The starting design was an 80-residue helical minibinder that lay against an archaeal HIT family protein, mainly through its first and fourth helices. Every structure described here was modelled, and every verdict on binding came from a computed assessment of the interface rather than a measurement.

Target sequence: MNFGGENMSVDCLFCRIIAGEIPSYNVYEDEFAFAFLDINPIARGHTLVLPKVHVTGLAELEGEALSGLAAALQRVAAGVEKALEPEGLNIFINQGEVAGQVIPHLHAHIVPREKGDGVRFETPVVKLAEEEFGKVSELISKTI

Starting binder: MSESKKRVLKAQIQVQNLFNEATEELNKKDKKAYIESKEFKESAKKIIEKYKKKLETEEDKEKFLKAAKLLLEALAKKYQ

The two are predicted to dock like this:
């Protein structure tokens, strides 16, 4: 979309939300993490949890920043469950543009779920031969 | 939250509701086409101007427009 505009430079929308320059309905903040409502939600209570440091993917976090994000995610998810009492939660991270990462700042989604809520994730069926499972398993495990 | 910041959020919520209602039944290609359409751009502009007019200072109006622009661009990127 082009609303008479220039491409955005290196500025990150989420960094500016964390800094308070762009408003949000924030629900949690500590030294390492910030959480706020997704303003274009999939469901009531759809919440984003993200590190305050600007990184694009999970592998870029280490030490206290990584553990701090994990702890914040746990706390925020528990808060959503207590406040909204959903029947379930989806918790996921999209990494990379192809996977749906629109803003290149690492963020976890918490999406409250109810039976019949209409939320759908398109998931094709992929068939692999047994030898391909073995090959992929070995390849991944050797690389870790 | 300041009144200026509340107006940014209200405007963005209205723009996103407008988009979602108009495109609920459309696939991703057609949603992208609608975001780029004159109809959507004019409607979004009217909503943004409605909330901008209520601000007192040129500084607040400028901050409002910067925030509104970034939020609209994020919406558009979602459907690229």
């Amino acid at each position: 979309m082009n609303f008479g505009g220039e491409n955005m430079s290196v500025d990150c929308l989420f960094c500016r939300i964390i800094a308070g320059e762009i408003p949000s309905y924030n629900v949690y903040e500590d030294e390492f993490a910030f959480a706020f409502l997704d303003i274009n939600p999939i469901a009531r209570g759809h919440t984003l949890v993200l590190p305050k440091v600007h990184v694009t993917g999970l592998a870029e976090l280490e030490g206290e920043a990584l553990s701090g994000l994990a702890a914040a995610l746990q706390r925020v998810a528990a808060g959503v469950e207590k406040a909204l009492e959903p029947e379930g939660l989806n918790i996921f991270i999209n990494q990379g543009e192809v996977a749906g990462q629109v803003i290149p700042h690492l963020h976890a989604h918490i999406v409250p779920r109810e039976k019949g809520d209409g939320v759908r994730f398109e998931t094709p069926v992929v068939k692999l031969a047994e030898e391909e499972f073995g090959k992929v398993s070995e390849l991944i495990s050797k690389t870790i | 939250m300041s009144e200026s910041k509340k107006r940014v959020l209200k405007a963005q919520i209205q723009v996103q509701n407008l988009f979602n209602e108009a495109t609920e039944e459309l696939n991703k290609k057609d949603k992208k086409a609608y975001i780029e359409s004159k109809e959507f751009k004019e409607s979004a502009k009217k909503i943004i101007e409605k909330y901008k007019k209520k601000l007192e200072t040129e500084e607040d109006k400028e901050k409002f427009l910067k925030a509104a622009k970034l939020l609209l661009e994020a919406l558009a990127k979602k459907y690229q």

On the binder's first helix, Lys5, Val8, Leu9, Gln12 and Ile13 covered a target surface formed by Pro23, Ser24, Tyr25 and Ile39, while Gln16 and Asn20 met target Asn40. On its fourth helix, Leu70 and Leu71 lay among target Leu13, Arg16 and Ile22, and Lys78 reached target Val102.

## Design 1

L9N/I35M/K41V was predicted to be a weaker binder than its parent, the starting design, and could not be placed reliably. Binder Leu9 had covered target Pro23, Ser24 and Tyr25, whereas positions 35 and 41 had made little or no contact. A polar amide on that largely nonpolar patch was the likeliest cause.

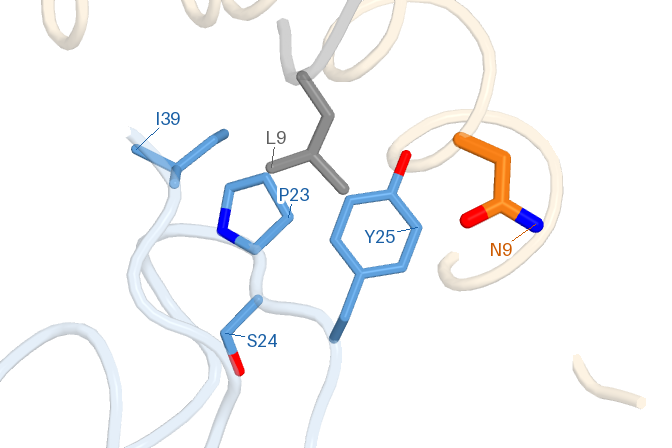
L9N, overlaid on the parent's pose near target Pro23, Ser24, Tyr25 and Ile39, with the old side chain gray, the new one orange and target residues blue. Dashes in these pictures mark polar contacts in a single prediction; the discussion ignores those that don't recur across predictions.

## Design 2

Modelled binding was impaired in K5Y/I35L, and its position on the target was uncertain. Binder Lys5 had rested on target Pro23 and hydrogen-bonded to the backbone of Gly20. A rigid aromatic ring may have fitted poorly there.

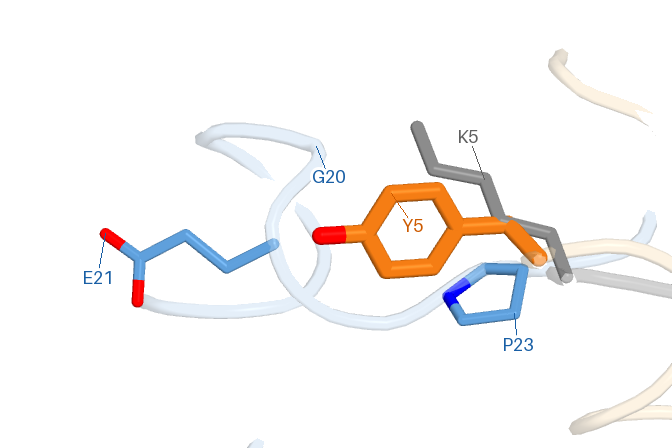
K5Y beside target Gly20, Glu21 and Pro23.

## Design 3

The computed affinity of K41L/Q80M came out behind the parent's, with no dependable binding mode. Binder Lys41 had only grazed target Met1, and Gln80 had no lasting partner, so the contacts did not explain the loss.

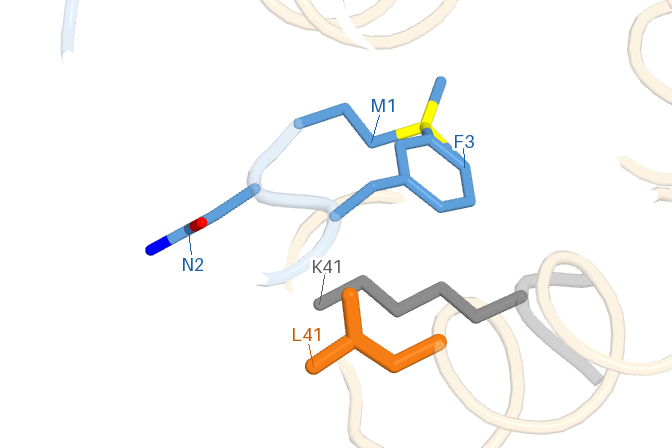
K41L, overlaid on the parent's pose near target Met1, Asn2 and Phe3.

## Design 4

With I35L/A76V installed, the design was predicted to be a superior binder and became the parent. Neither position held a contact before or after, but the binder shifted. Its Lys66, Leu70 and Lys77 gained target Arg16, Leu13 and Glu97, respectively. Its Lys5 lost the hydrogen bond to Gly20, Gln12 left Ile39, and Leu70 left Ile22. The benefit was presumably indirect, perhaps through altered helix packing.

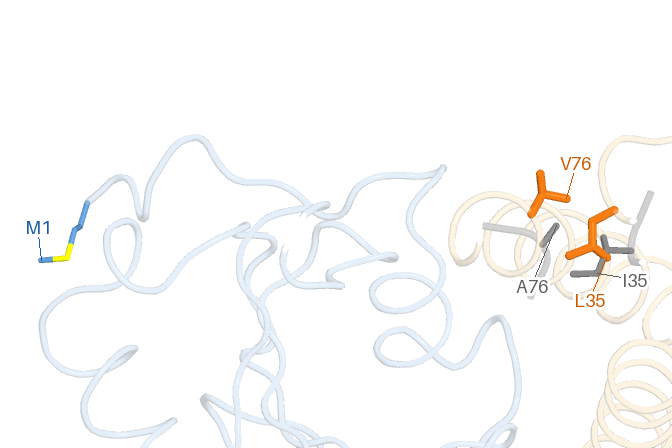
I35L and A76V, shown with target Met1.

## Design 5

K63R/K66I/K77H was expected to make binding neither stronger nor weaker, and the parent was kept. Binder position 63 still brushed target Glu21. Ile66 stayed against target Arg16 without lysine's like charge, while His77 traded a salt bridge to target Glu97 and a backbone hydrogen bond to Val102 for a hydrogen bond to Glu97. Gains and losses may have cancelled.

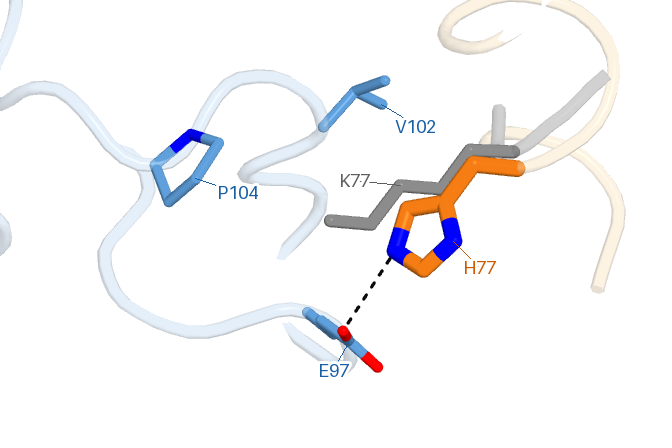
K77H among target Glu97, Val102 and Pro104.

## Design 6

Predicted binding worsened sharply with L9K/Q16R, and no trustworthy placement emerged. Binder Gln16 had merely skimmed target Ile39 and Asn40, so the charge replacing Leu9 was the stronger suspect: burying lysine against target Pro23 and Tyr25 would cost it its hydration.

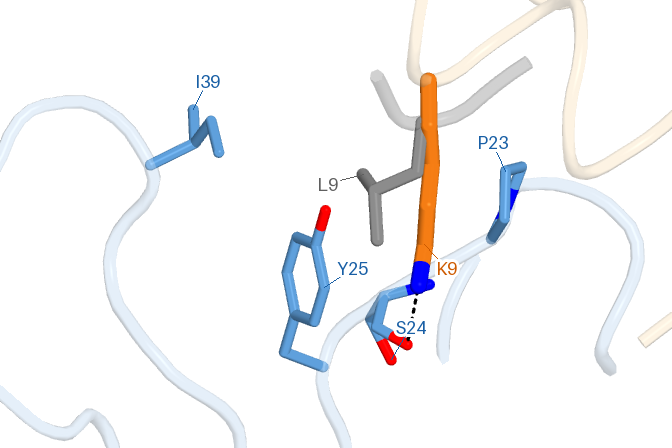
L9K facing target Pro23, Ser24, Tyr25 and Ile39.

## Design 7

L9D/K77R was modelled as a much weaker binder, again without a reliable pose. Arginine could in principle have preserved the salt bridge from binder position 77 to target Glu97. Aspartate, short and charged, was a poor substitute for Leu9, suggesting that this site disfavored charge of either sign.

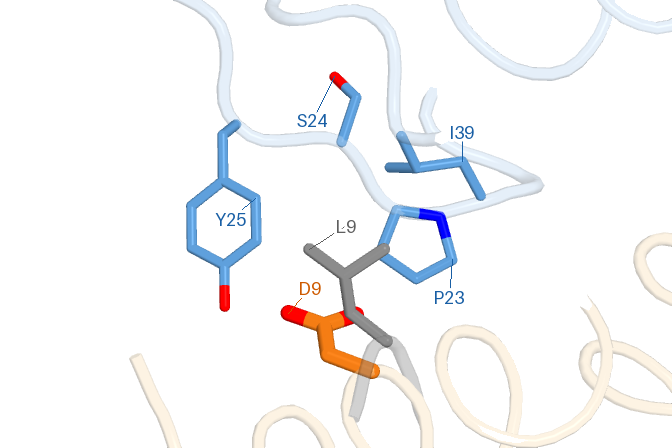
L9D, overlaid on the parent's pose near target Pro23, Ser24, Tyr25 and Ile39.

## Design 8

In K5Y/L9I, predicted binding was severely impaired and the pose was unresolved. Both original binder residues had touched target Pro23. Isoleucine is as nonpolar as leucine but branches nearer the backbone, so shape may have mattered, although Tyr5 had also appeared in an earlier loss.

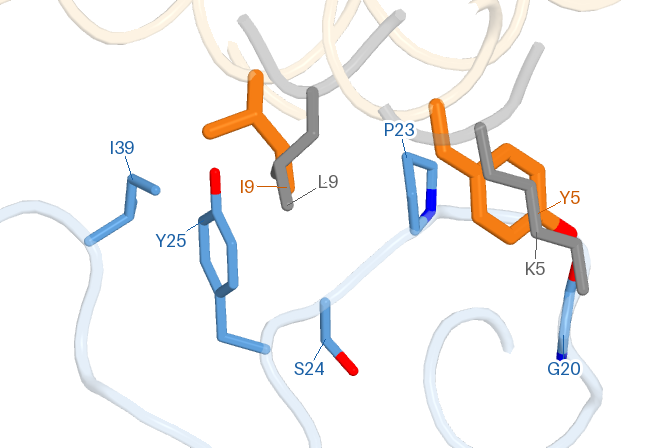
L9I and K5Y near target Gly20, Pro23, Ser24, Tyr25 and Ile39.

## Design 9

The computed affinity of K5N/Q16M came out ahead, and both changes were carried forward. Binder Asn5 stayed on target Pro23, and Met16 touched target Ile39 and Asn40 as lightly as glutamine had. The contacts offered no explanation, though both new residues may have been easier to shield from water.

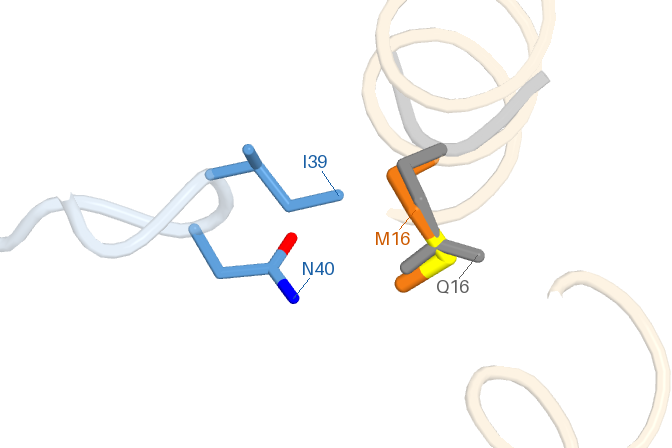
Q16M beside target Ile39 and Asn40.

## Design 10

With V8I/A68I/A74V, the design was predicted to bind better and became the parent. Binder Ile8 remained on target Pro23, and Ile68 had no steady partner. Val74 settled against target Ile103, which alanine had scarcely reached. Binder Gln12, Ile13 and Lys63 gained target Ile39, Tyr25 and Glu21, respectively, while Leu71 loosened from Ile39. Fuller nonpolar packing plausibly helped, though no change was isolated.

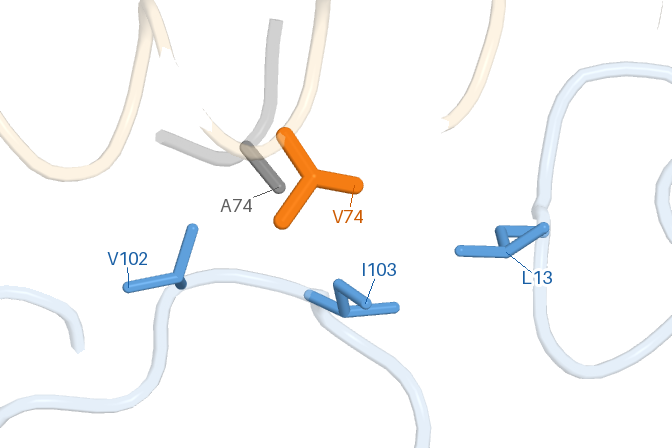
A74V among target Leu13, Val102 and Ile103.

## Design 11

K77T/K78I was expected to weaken binding. Both binder positions still met target Val102, but Thr77 lacked lysine's salt bridge to Glu97 and hydrogen bond to the Val102 backbone, probably for want of reach and charge. A salt bridge between binder Lys66 and target Glu21 also disappeared.

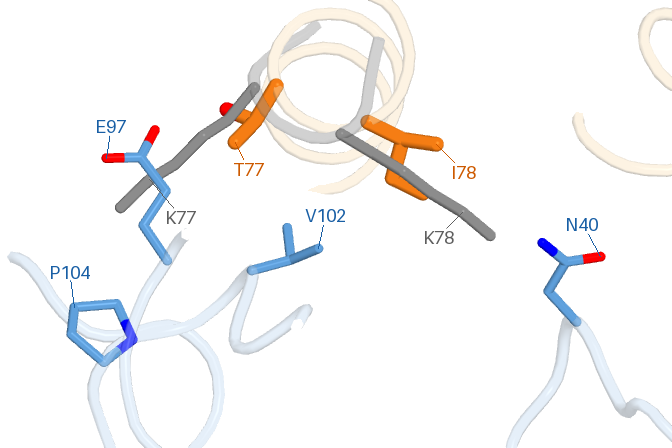
K77T and K78I near target Asn40, Glu97, Val102 and Pro104.

## Design 12

Modelled binding worsened with L9A/Q12R/K66E. Binder Ala9 kept target Tyr25 but lost Pro23 and Ser24, while Arg12 and Leu70 gained target Ile22. Binder Glu66 formed a salt bridge with target Arg16, but gave up the one to Glu21 and approached the like-charged Asp11. The new pairing apparently could not offset these costs.

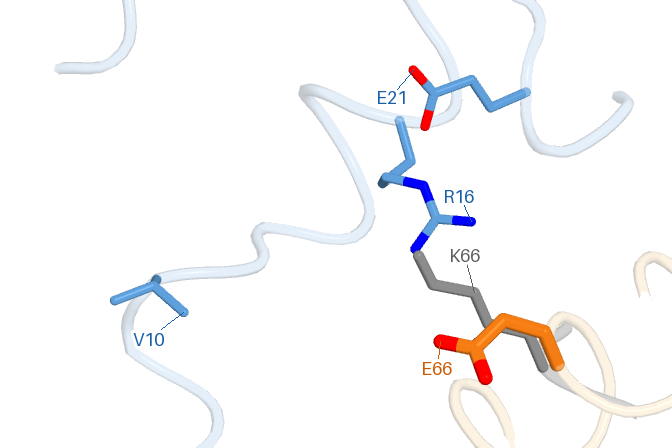
K66E near target Val10, Arg16 and Glu21.

## Design 13

K66L/L71M was a stronger predicted binder and became the parent. Binder Leu66 lay against target Arg16, shedding both lysine's repulsion from that residue and its salt bridge to Glu21. Binder Met71, like leucine, only grazed target Ile39. A neutral side chain may have suited this patch of mixed charges, though methionine could have contributed.

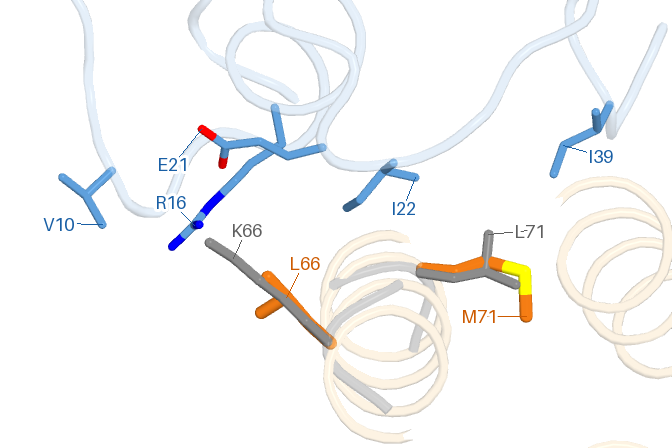
K66L and L71M near target Val10, Arg16, Glu21, Ile22 and Ile39.

## Design 14

Computed binding was impaired in L66I/K77N. Binder Ile66 kept the contact with target Arg16, but Asn77 nearly lost target Val102, lysine's remaining partner in this parent. The shorter side chain at 77 was the more evident weakness.

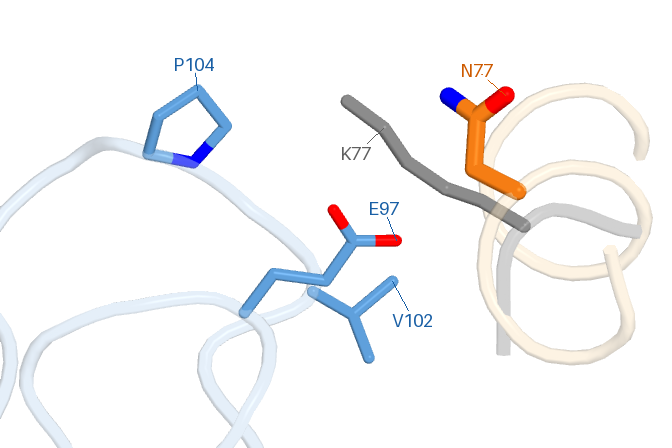
K77N near target Glu97, Val102 and Pro104.

## Design 15

The predicted affinity of K63Y/L70I fell far behind, and the binder could not be positioned with confidence. Its Lys63 had lain against target Glu21, and its Leu70 against target Leu13. Losing a positive charge beside the glutamate, or reshaping the nonpolar contact, could have been responsible.

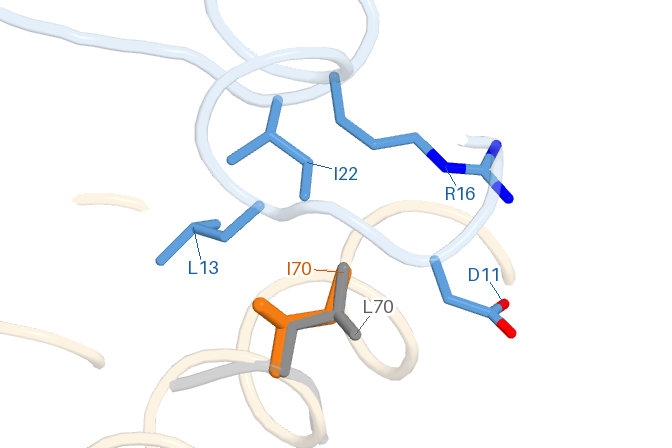
L70I, overlaid on the parent's pose near target Asp11, Leu13, Arg16 and Ile22.

## Design 16

With N5E/K78Y installed, the design was modelled as a far inferior binder, although the new residues still met target Pro23 and Val102, respectively. Binder Leu66 gained target Ile22, and Met71 gained Leu13 and Ile39, but binder Gln12, Met16 and Lys63 lost Ile39, Asn40 and Glu21. The added acid or the bulky ring may have unsettled the fit.

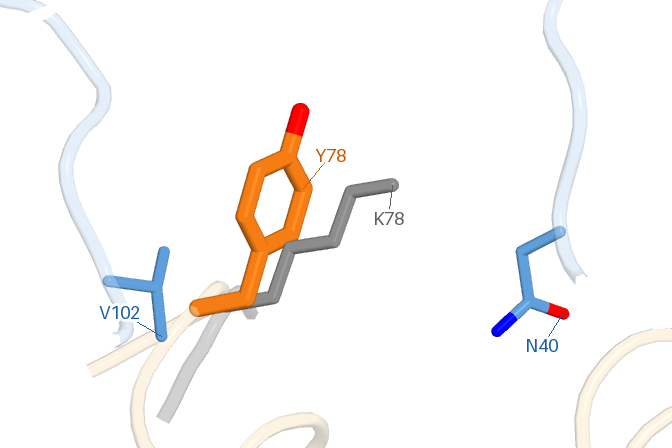
K78Y near target Asn40 and Val102.

## Design 17

I13V/L66N/V74A was expected to make binding weaker. Binder Val13 lost target Ile39 and only brushed Tyr25, Asn66 drew back from target Arg16, and Ala74 barely reached target Val102 and Ile103. Each change removed nonpolar surface, a plausible shared cause.

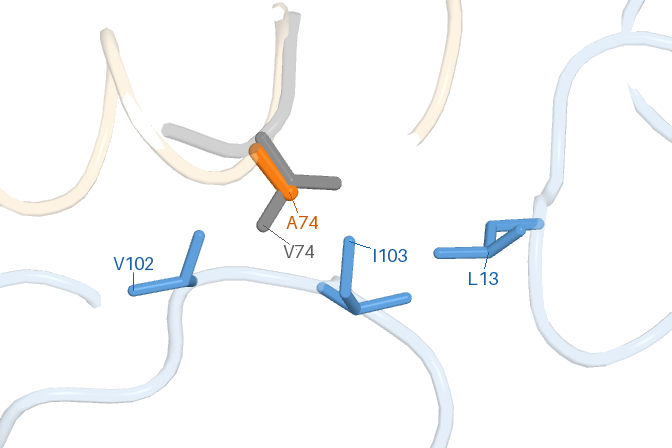
V74A near target Leu13, Val102 and Ile103.

## What the predictions favored

The best was design 13, which carried K5N/V8I/Q16M/I35L/K66L/A68I/L71M/A74V/A76V. It was predicted to bind far better than the starting design, with a confidently modelled interface.

Final binder: MSESNKRILKAQIQVMNLFNEATEELNKKDKKAYLESKEFKESAKKIIEKYKKKLETEEDKEKFLLAIKLMLEVLVKKYQ

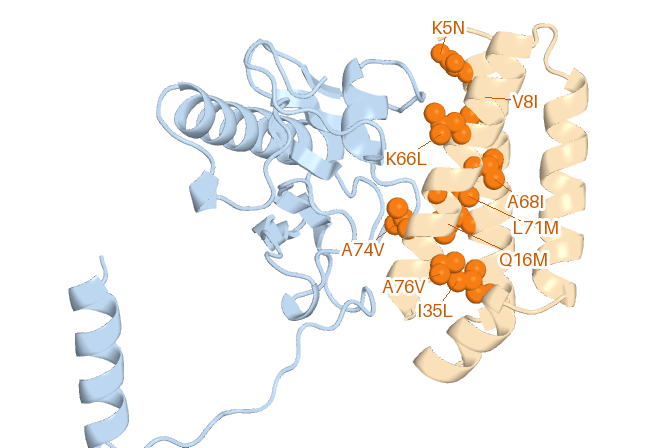
The final complex, with the target pale blue, the binder pale orange and side chains that differ from the start as orange spheres.

Because changes always came in groups, the preferences at single positions remained inferences. On the binder's first helix, the predictions favored nonpolar cover for target Pro23, Tyr25 and Ile39, supplied by Ile8, Leu9 and Ile13. Every design that replaced Leu9 fared worse. Small, neutral Asn5 sat beside target Pro23, while Met16 and the hydrogen-bonding Asn20 met target Asn40.

On the fourth helix, they favored Leu66 against target Arg16, Leu70 against Leu13 and Val74 against Ile103, with long lysines at 63 for target Glu21 and at 77 and 78 for Val102. The features to avoid were a polar, charged or smaller residue at binder position 9, tyrosine or glutamate at 5, short polar residues at 66 or 77, and trimming at 13 and 74. Even isoleucine for leucine, at 9, 66 or 70, gave no design with better predicted binding.